The starting design is a 91-residue minibinder that lays its β-sheet against a bulb-type lectin domain-containing protein from Pentapetalae.

Target: MVLVDVSAQQPFHTTSQTYNNISLGSALTAQDDDTSWLSPSGEFAFGFQKIGNDGGFILAIWFNKIPERSIVWSANGNNLVQKGSTVELTADGQFMLNDIANGTQMFIAEQAAATGVAYAAMLDSGNFVLANRNSTNLWESFNHPTDTILPT

Starting design: QDLNLPKGRDIIKINEDVYKETADFLMKKYKDEKYEESENSVYTKVGKYWFILHYADGKLNIIFASNEPDKELEKTLKERVKEIKDFLKKQ

Predicted starting complex, target first:
């Protein structure tokens, strides 16, 4: 979500202080307005983008400083999901894309869930990570090239 | 064709001084382009593509992407990536 405040020099609009680790239980929903998790600088966003006029959504990381919001990574490639679909980090550390259209779940980081995921983060490097409580990365988007959607 | 997937991305481990030299190299080589800067990036629009140098955590990302693919321009931008990589080998 883009926050706009024209009245004052407010830190919540442009500061790295708005960067937060993404807690267990967090989710984003594919909807017409922007919903995303921002890197501390605001230069990268992880979330849903609507693609084309057919109402399909891609789950992606994009460069957030240009109006085109050019995609640099995607979880689901050409397998778009419908409005109302979600991505969630569950209480037990699963990170999954829930496709509302057919009720299916697509695990984004299946192998990481058993190793103690404590949070996720959209990093200023452009890397989206799942980490344990010691901040060791258990899964990274950089290790999963964009031309591959989840293993099947 | 992939609709909004990036058309090129390279991640190269460098320090900040080398990033600044690389950005200067790009802007001098393609001096007629309009460049924008953000906290960690220098970027320019080439036709329908954005070409982006992004630096954070000791890593340079070289990215180009477009919502409207153009294979001849993609070829040109891949050559630009190669020029940057060749520049980096000399540093």
């Amino acid at each position: 979500m883009v926050l706009v405040d024209v009245s004052a020099q407010q830190p919540f609009h442009t500061t790295s202080q708005t960067y937060n680790n993404i807690s267990l239980g967090s989710a984003l929903t594919a909807q017409d307005d922007d919903t995303s998790w921002l890197s501390p600088s605001g230069e990268f966003a992880f979330g849903f983008q609507k693609i084309g006029n057919d109402g399909g959504f891609i789950l992606a990381i994009w460069f957030n400083k240009i109006p085109e919001r050019s995609i640099v990574w995607s979880a689901n490639g050409n397998n778009l999901v419908q409005k109302g679909s979600t991505v969630e980090l569950t209480a037990d550390g699963q990170f999954m894309l829930n496709d509302i259209a057919n009720g299916t779940q697509m695990f984004i980081a299946e192998q990481a869930a058993a190793t103690g995921v404590a949070y996720a983060a959209m990093l200023d490097s452009g890397n989206f990570v799942l980490a344990n409580r010691n901040s060791t990365n258990l899964w990274e988007s950089f290790n999963h090239p964009t031309d591959t959607i989840l293993p099947t | 064709q992939d609709l909004n997937l990036p058309k090129g991305r390279d991640i190269i481990k460098i320090n900040e001084d080398v990033y600044k030299e690389t950005a200067d190299f790009l802007m001098k080589k393609y001096k007629d382009e309009k460049y924008e800067e953000s906290e960690n990036s220098v970027y320019t629009k080439v036709g329908k593509y954005w070409f982006i140098l992004h630096y954070a955590d000791g890593k340079l990302n070289i990215i180009f992407a477009s919502n409207e693919p153009d294979k001849e321009l993609e070829k040109t931008l891949k050559e630009r990536v190669k020029e940057i990589k060749d520049f980096l080998k000399k540093q």

The binder's Tyr43, Trp50 and Ile52 cover a hydrophobic patch formed by target Phe63 and Ile66. Nearby, polar side chains engage target Glu43 and Glu68, while the binder's N-terminal loop lies along target Ile71. All structures and outcomes here are computed, and none is confirmed by experiment.

## Trial 1: Ile52→Met, Ala65→Thr

Q: Binder Ile52 rests on target Phe63, and binder Ala65 grazes target Ser70 and Ile71. Would you keep Ile52→Met with Ala65→Thr, or drop them?

A: Drop them; predicted binding suffers. Met52 still meets target Phe63 and Thr65 meets target Ser70, but the binder shifts and its Ser38, Asn40 and Ser41 lose contacts. The new shapes may unseat the sheet.

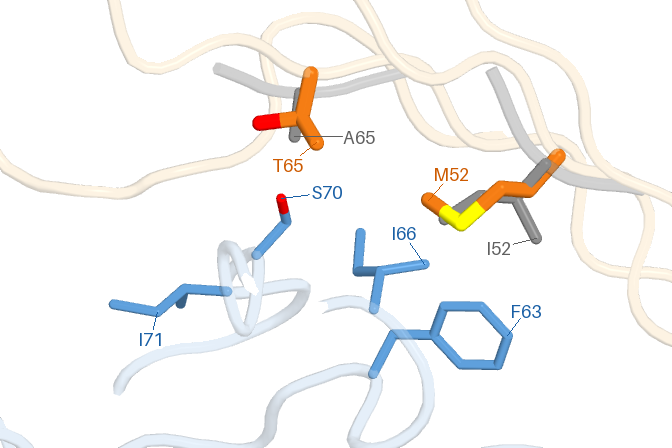
Ile52→Met and Ala65→Thr, with old side chains gray, new ones orange, and target residues, including Phe63 and Ser70, blue. Here and below, any dashes link polar atoms that lie close in one sampled model; the text follows the consensus of the predictions, so the two can differ.

## Trial 2: Pro6→Lys, His54→Phe

Q: Binder Pro6 lies against target Ile71 and Val72. Binder His54 touches target Phe44 and hydrogen-bonds to the target's Glu43 and Asp124 backbone. Do Pro6→Lys and His54→Phe damage binding?

A: They do; modelled binding suffers, and no reliable placement emerges. Phenylalanine cannot make histidine's hydrogen bonds, though either change could be responsible.

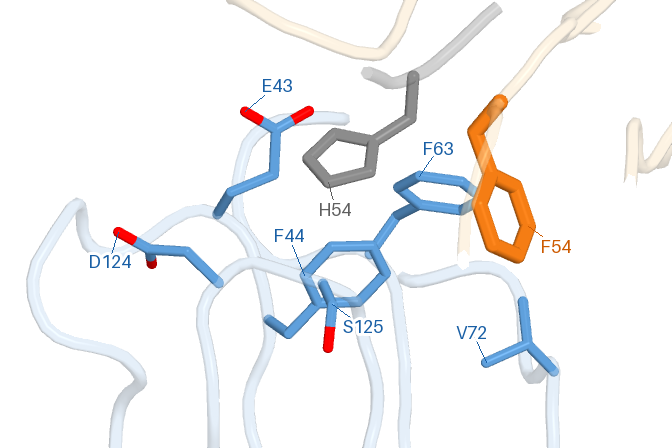
His54→Phe among target Glu43, Phe44 and Asp124.

## Trial 3: Arg9→Glu, Glu39→Asp

Q: Binder Arg9 leans on target Phe142, and binder Glu39 skims target Ser41 and Glu43. Is Arg9→Glu with Glu39→Asp positive, negative or null for predicted affinity?

A: Null, most likely, so neither is kept. Both new side chains only brush the target. The binder shifts and its Tyr43 reaches target Lys65, perhaps offsetting the lost packing.

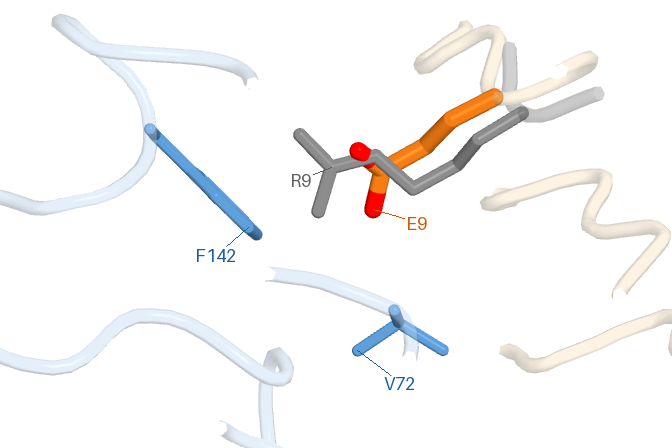
Arg9→Glu near target Val72 and Phe142.

## Trial 4: Pro6→Lys, Ser41→Ala, Tyr43→Lys

Q: Binder Pro6 meets target Ile71 and Val72. Binder Ser41 and Tyr43 share target Phe63, and the tyrosine also covers target Ile66. Do Pro6→Lys, Ser41→Ala and Tyr43→Lys strengthen binding?

A: No, computed binding weakens, and the binder's position becomes uncertain. Replacing an aromatic ring with a charge over the hydrophobic patch is one plausible cause.

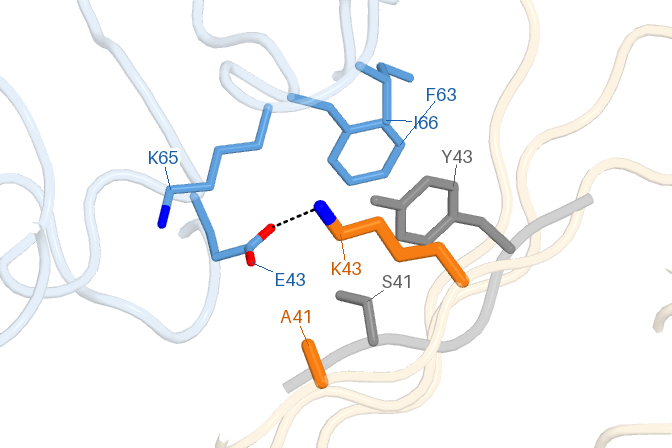
Ser41→Ala and Tyr43→Lys beside target Glu43, Phe63 and Ile66.

## Trial 5: Leu5→Ile

Q: Binder Leu5, in the N-terminal loop, lightly touches target Ile58, Ile71, Ser74 and Thr146. Would you keep Leu5→Ile?

A: Either way; predicted binding hardly moves, and leucine stays. Isoleucine settles against target Thr146 and Thr148, apparently an even trade.

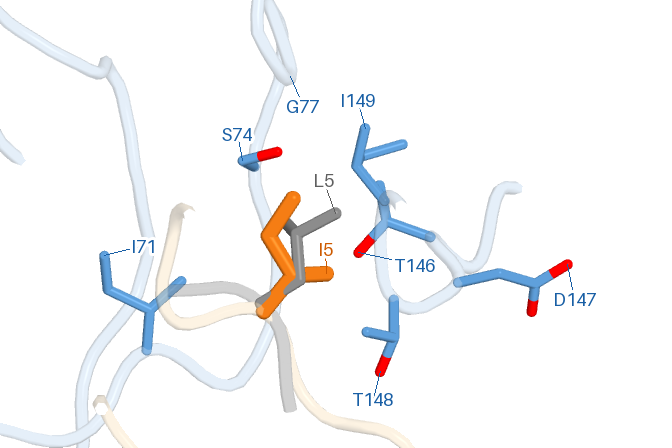
Leu5→Ile near target Ile71, Thr146 and Thr148.

## Trial 6: Leu5→Gln, His54→Met, Asp57→Ile

Q: Binder Leu5 and Asp57 graze target Ile71 and Ser125 respectively, while binder His54 bonds to target Glu43 and Asp124. Do Leu5→Gln, His54→Met and Asp57→Ile harm binding?

A: They do; predicted binding falls sharply, leaving no trustworthy arrangement. Methionine may suit the acidic surroundings of position 54 poorly, but its effect is not isolated.

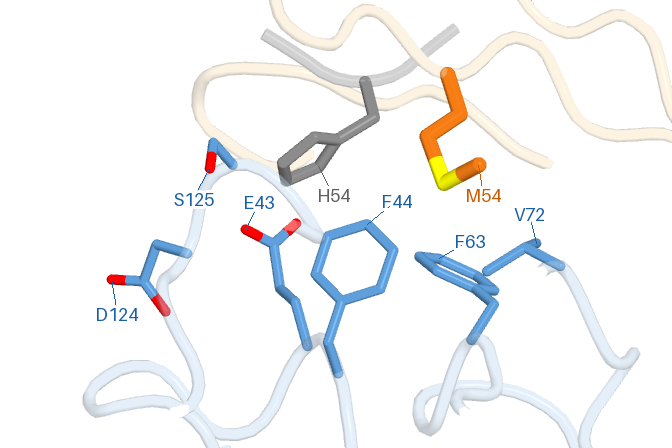
His54→Met among target Glu43, Phe44 and Asp124.

## Trial 7: Ala23→Lys, Ala65→Ser

Q: Binder Ala23, in a helix, has no lasting target contact, and binder Ala65 just reaches target Ser70 and Ile71. How would you rate Ala23→Lys with Ala65→Ser for predicted affinity?

A: Positive, most likely, and both are carried forward. Ser65 hydrogen-bonds to target Ser70, and target Glu43 gains a bond to the binder's Ser41 backbone while losing one to its His54. The small added hydroxyl is the likelier contributor, though Lys23 may also matter.

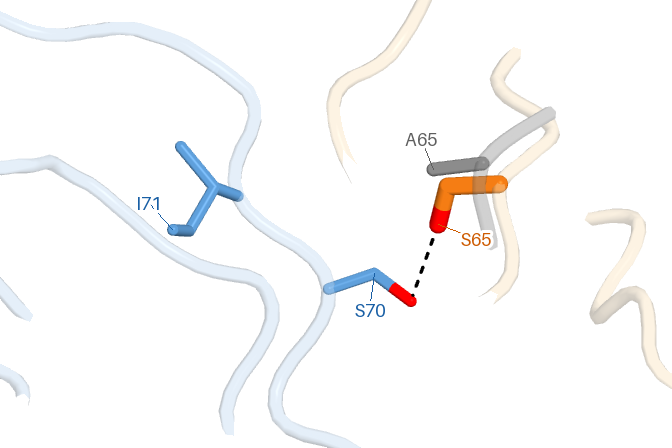
Ala65→Ser beside target Ser70 and Ile71.

## Trial 8: Arg9→Asn, Tyr43→His

Q: Binder Arg9 now touches target Val72, and binder Tyr43 spans target Phe63, Lys65 and Ile66. Do Arg9→Asn and Tyr43→His give stronger binding than the best design so far?

A: No, modelled binding weakens greatly. Asn9 holds no steady contact, His43 misses target Lys65, and the shifted binder loses its Asn40 bonds to target Glu43. Both replacements may be too short.

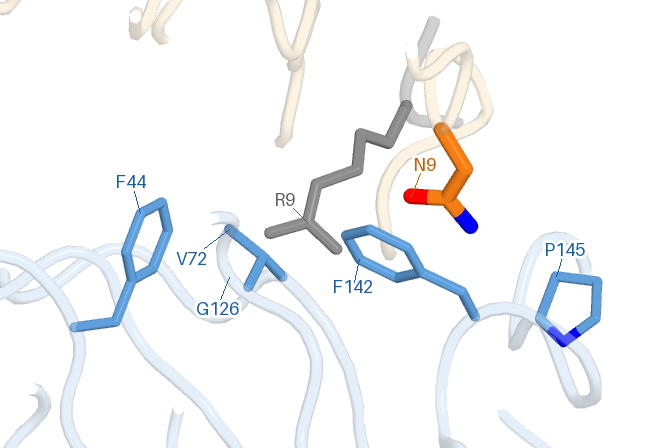
Arg9→Asn near target Val72, Phe142 and Pro145.

## Trial 9: Glu39→Leu, Lys45→Ile, Ala56→Lys

Q: Binder Glu39 skims target Ser41 and Glu43, binder Lys45 forms a salt bridge with target Glu68, and binder Ala56 abuts target Asp124. Would you keep Glu39→Leu, Lys45→Ile and Ala56→Lys?

A: Drop them; predicted binding suffers badly, with no dependable docking. Isoleucine cannot form the salt bridge, and lysine may crowd a space that suits alanine.

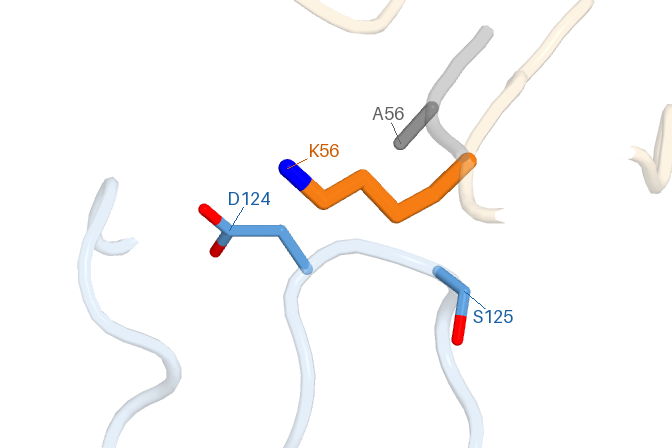
Ala56→Lys beside target Asp124 and Ser125.

## Trial 10: Trp50→Tyr

Q: Binder Trp50 covers target Ile66 and Glu68 and hydrogen-bonds to the latter. Does Trp50→Tyr damage binding?

A: It does; computed binding declines. Tyrosine keeps those contacts, but the binder moves and its Ser41 backbone loses the bond to target Glu43. The larger indole ring probably seats the sheet better.

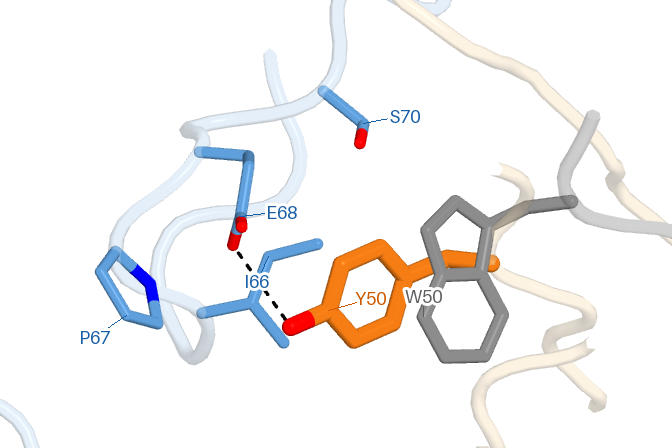
Trp50→Tyr against target Ile66 and Glu68.

## Trial 11: Leu5→Ala, Tyr43→Lys

Q: Binder Leu5 now rests on target Thr148, and binder Tyr43 on target Phe63, Lys65 and Ile66. Is Leu5→Ala with Tyr43→Lys positive, negative or null for expected affinity?

A: Strongly negative, most likely. Ala5 scarcely reaches the target. Lys43 gains a salt bridge with target Glu43 but leaves target Phe63 and Lys65, and binder Ser38 and Asn40 lose hydrogen bonds. The new charge pair seemingly cannot repay these losses.

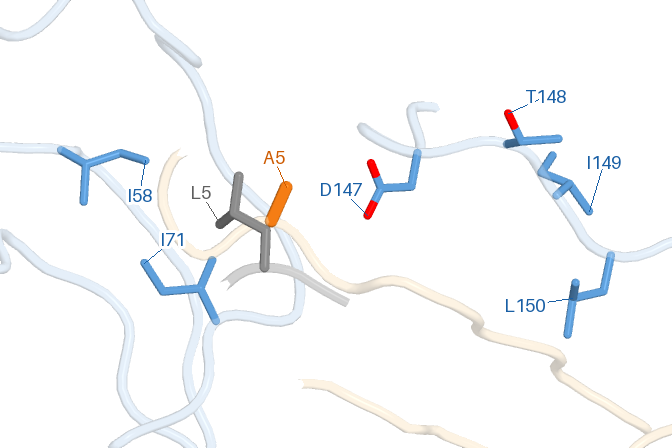
Leu5→Ala near target Ile71, Asp147 and Thr148.

## Trial 12: His54→Asn

Q: Binder His54 touches target Phe44 and bonds to the target's Asp124 backbone. Does His54→Asn bring stronger binding?

A: Yes, much stronger binding is predicted, and the change is kept. Asn54 makes the same contacts, so these do not explain the gain. The binder shifts, suggesting that a smaller polar side chain lets it settle more comfortably.

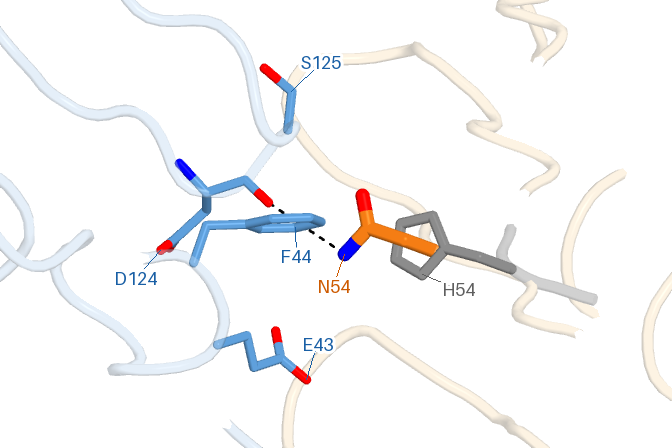
His54→Asn among target Glu43, Phe44 and Asp124.

## Trial 13: Pro6→Gln, Asp57→Glu, Lys59→Leu

Q: Binder Pro6 now lacks a steady contact, binder Asp57 grazes target Leu123 and Ser125, and binder Lys59 lies on target Phe142. Would you keep Pro6→Gln, Asp57→Glu and Lys59→Leu?

A: Keep them; modelled binding improves. Gln6 brushes target Ile149, Glu57 presses against target Leu123 and hydrogen-bonds to target Ser125, and Leu59 stays on target Phe142. Glutamate's longer reach and leucine's nonpolar surface may both help.

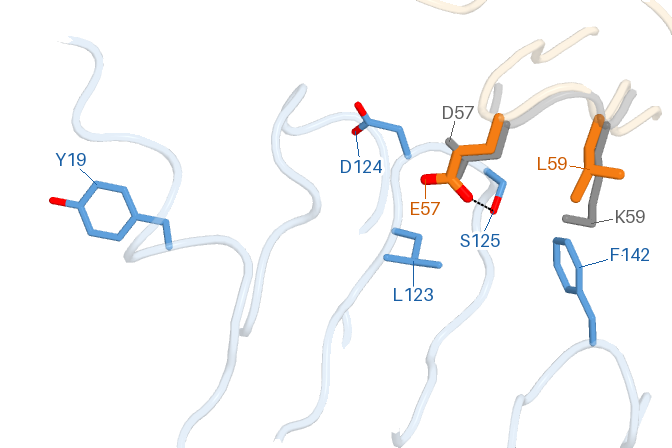
Asp57→Glu and Lys59→Leu near target Leu123, Ser125 and Phe142.

## Trial 14: Leu3→Tyr, Asn54→Lys, Glu57→Arg

Q: Binder Leu3 contacts target Ile51, binder Asn54 meets target Phe44, and binder Glu57 engages target Leu123 and Ser125. Do Leu3→Tyr, Asn54→Lys and Glu57→Arg hurt binding?

A: They do; predicted binding drops steeply, and the binder cannot be placed with confidence. All three side chains grow, so crowding may outweigh any attraction to the target's acidic residues.

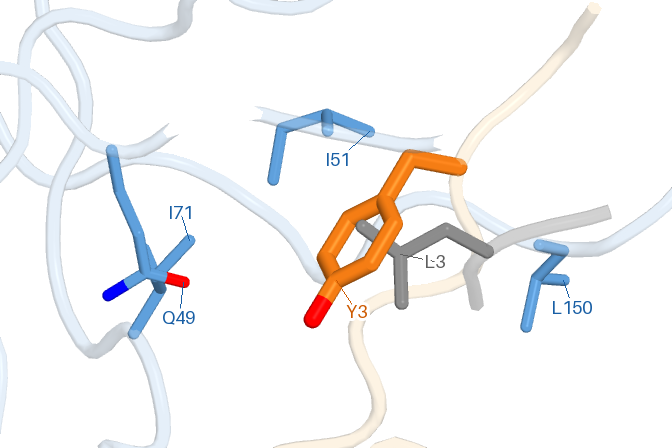
Leu3→Tyr near target Gln49, Ile51 and Ile71.

## Trial 15: Leu5→Ile, Phe64→Ile

Q: Binder Leu5 now lies against target Ile71, while binder Phe64, in a strand, has no regular target contact. How would you rate Leu5→Ile with Phe64→Ile for computed affinity?

A: Positive, most likely, and both are kept. Ile5 finds a hydrophobic partner in target Leu150, while Ile64 stays off the interface. Leu5→Ile alone is neutral in the starting design, so the gain may reflect its altered surroundings or an indirect effect of Ile64.

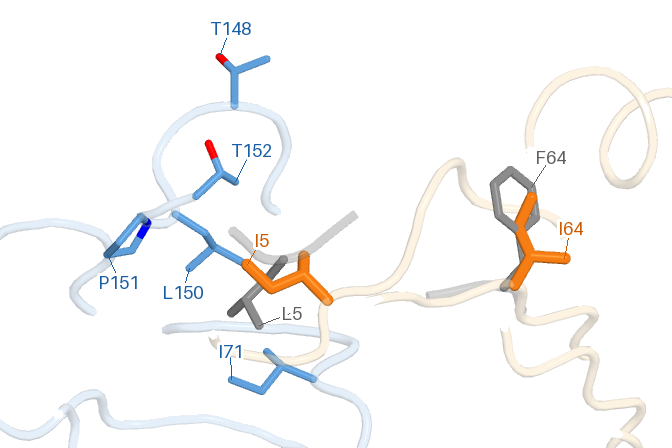
Leu5→Ile and Phe64→Ile with target Ile71, Thr148 and Leu150.

## Trial 16: Tyr43→Lys

Q: Binder Tyr43 still spans target Phe63, Lys65 and Ile66. Does Tyr43→Lys alone bind more strongly than the best design so far?

A: No, predicted binding is far weaker. Lys43 retains target Lys65 and Ile66 but loses target Phe63, and the binder's Leu3 and Asn4 lose contacts as it shifts. The aromatic ring appears to anchor the sheet.

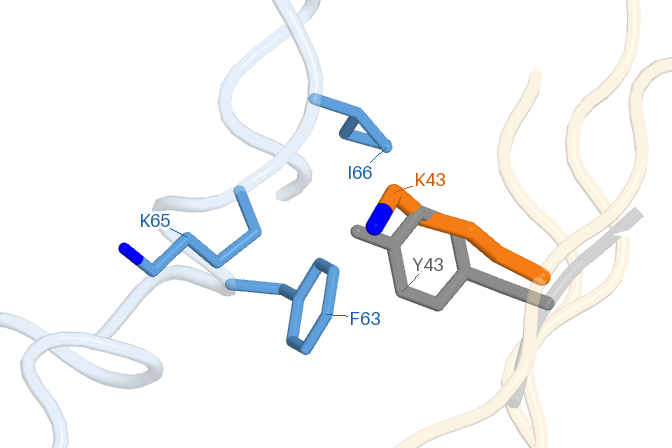
Tyr43→Lys against target Phe63, Lys65 and Ile66.

## What this target wants

The best design overall comes from trial 15, with a confidently modelled interface and much stronger predicted binding than the start. It carries Leu5→Ile, Pro6→Gln, Ala23→Lys, His54→Asn, Asp57→Glu, Lys59→Leu, Phe64→Ile and Ala65→Ser.

Final design: QDLNIQKGRDIIKINEDVYKETKDFLMKKYKDEKYEESENSVYTKVGKYWFILNYAEGLLNIIISSNEPDKELEKTLKERVKEIKDFLKKQ

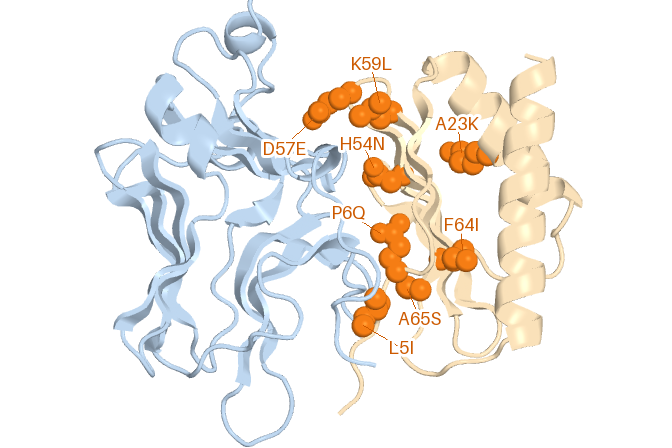
The final complex, with the target pale blue, the binder pale orange, and side chains that differ from the start as orange spheres.

The predictions favor large aromatics, binder Tyr43 and Trp50, over the target's Phe63 and Ile66 patch, and a compact, neutral, polar Asn54 beside target Phe44. Single changes support all three. Around them, the modelled binder uses Ser38, Asn40 and Ser41 to hydrogen-bond to target Glu43, and Lys45 to pair with target Glu68.

Less certainly, since the evidence comes from grouped changes, the predictions favor serine at 65 facing target Ser70, glutamate at 57 reaching target Leu123, and aliphatic side chains at 3, 5 and 59 against target Ile51, Leu150 and Phe142 respectively. They argue against lysine at binder position 43 and a smaller ring at 50, and more tentatively against bulky or charged residues at 54 and 56 or giving up the Lys45 salt bridge.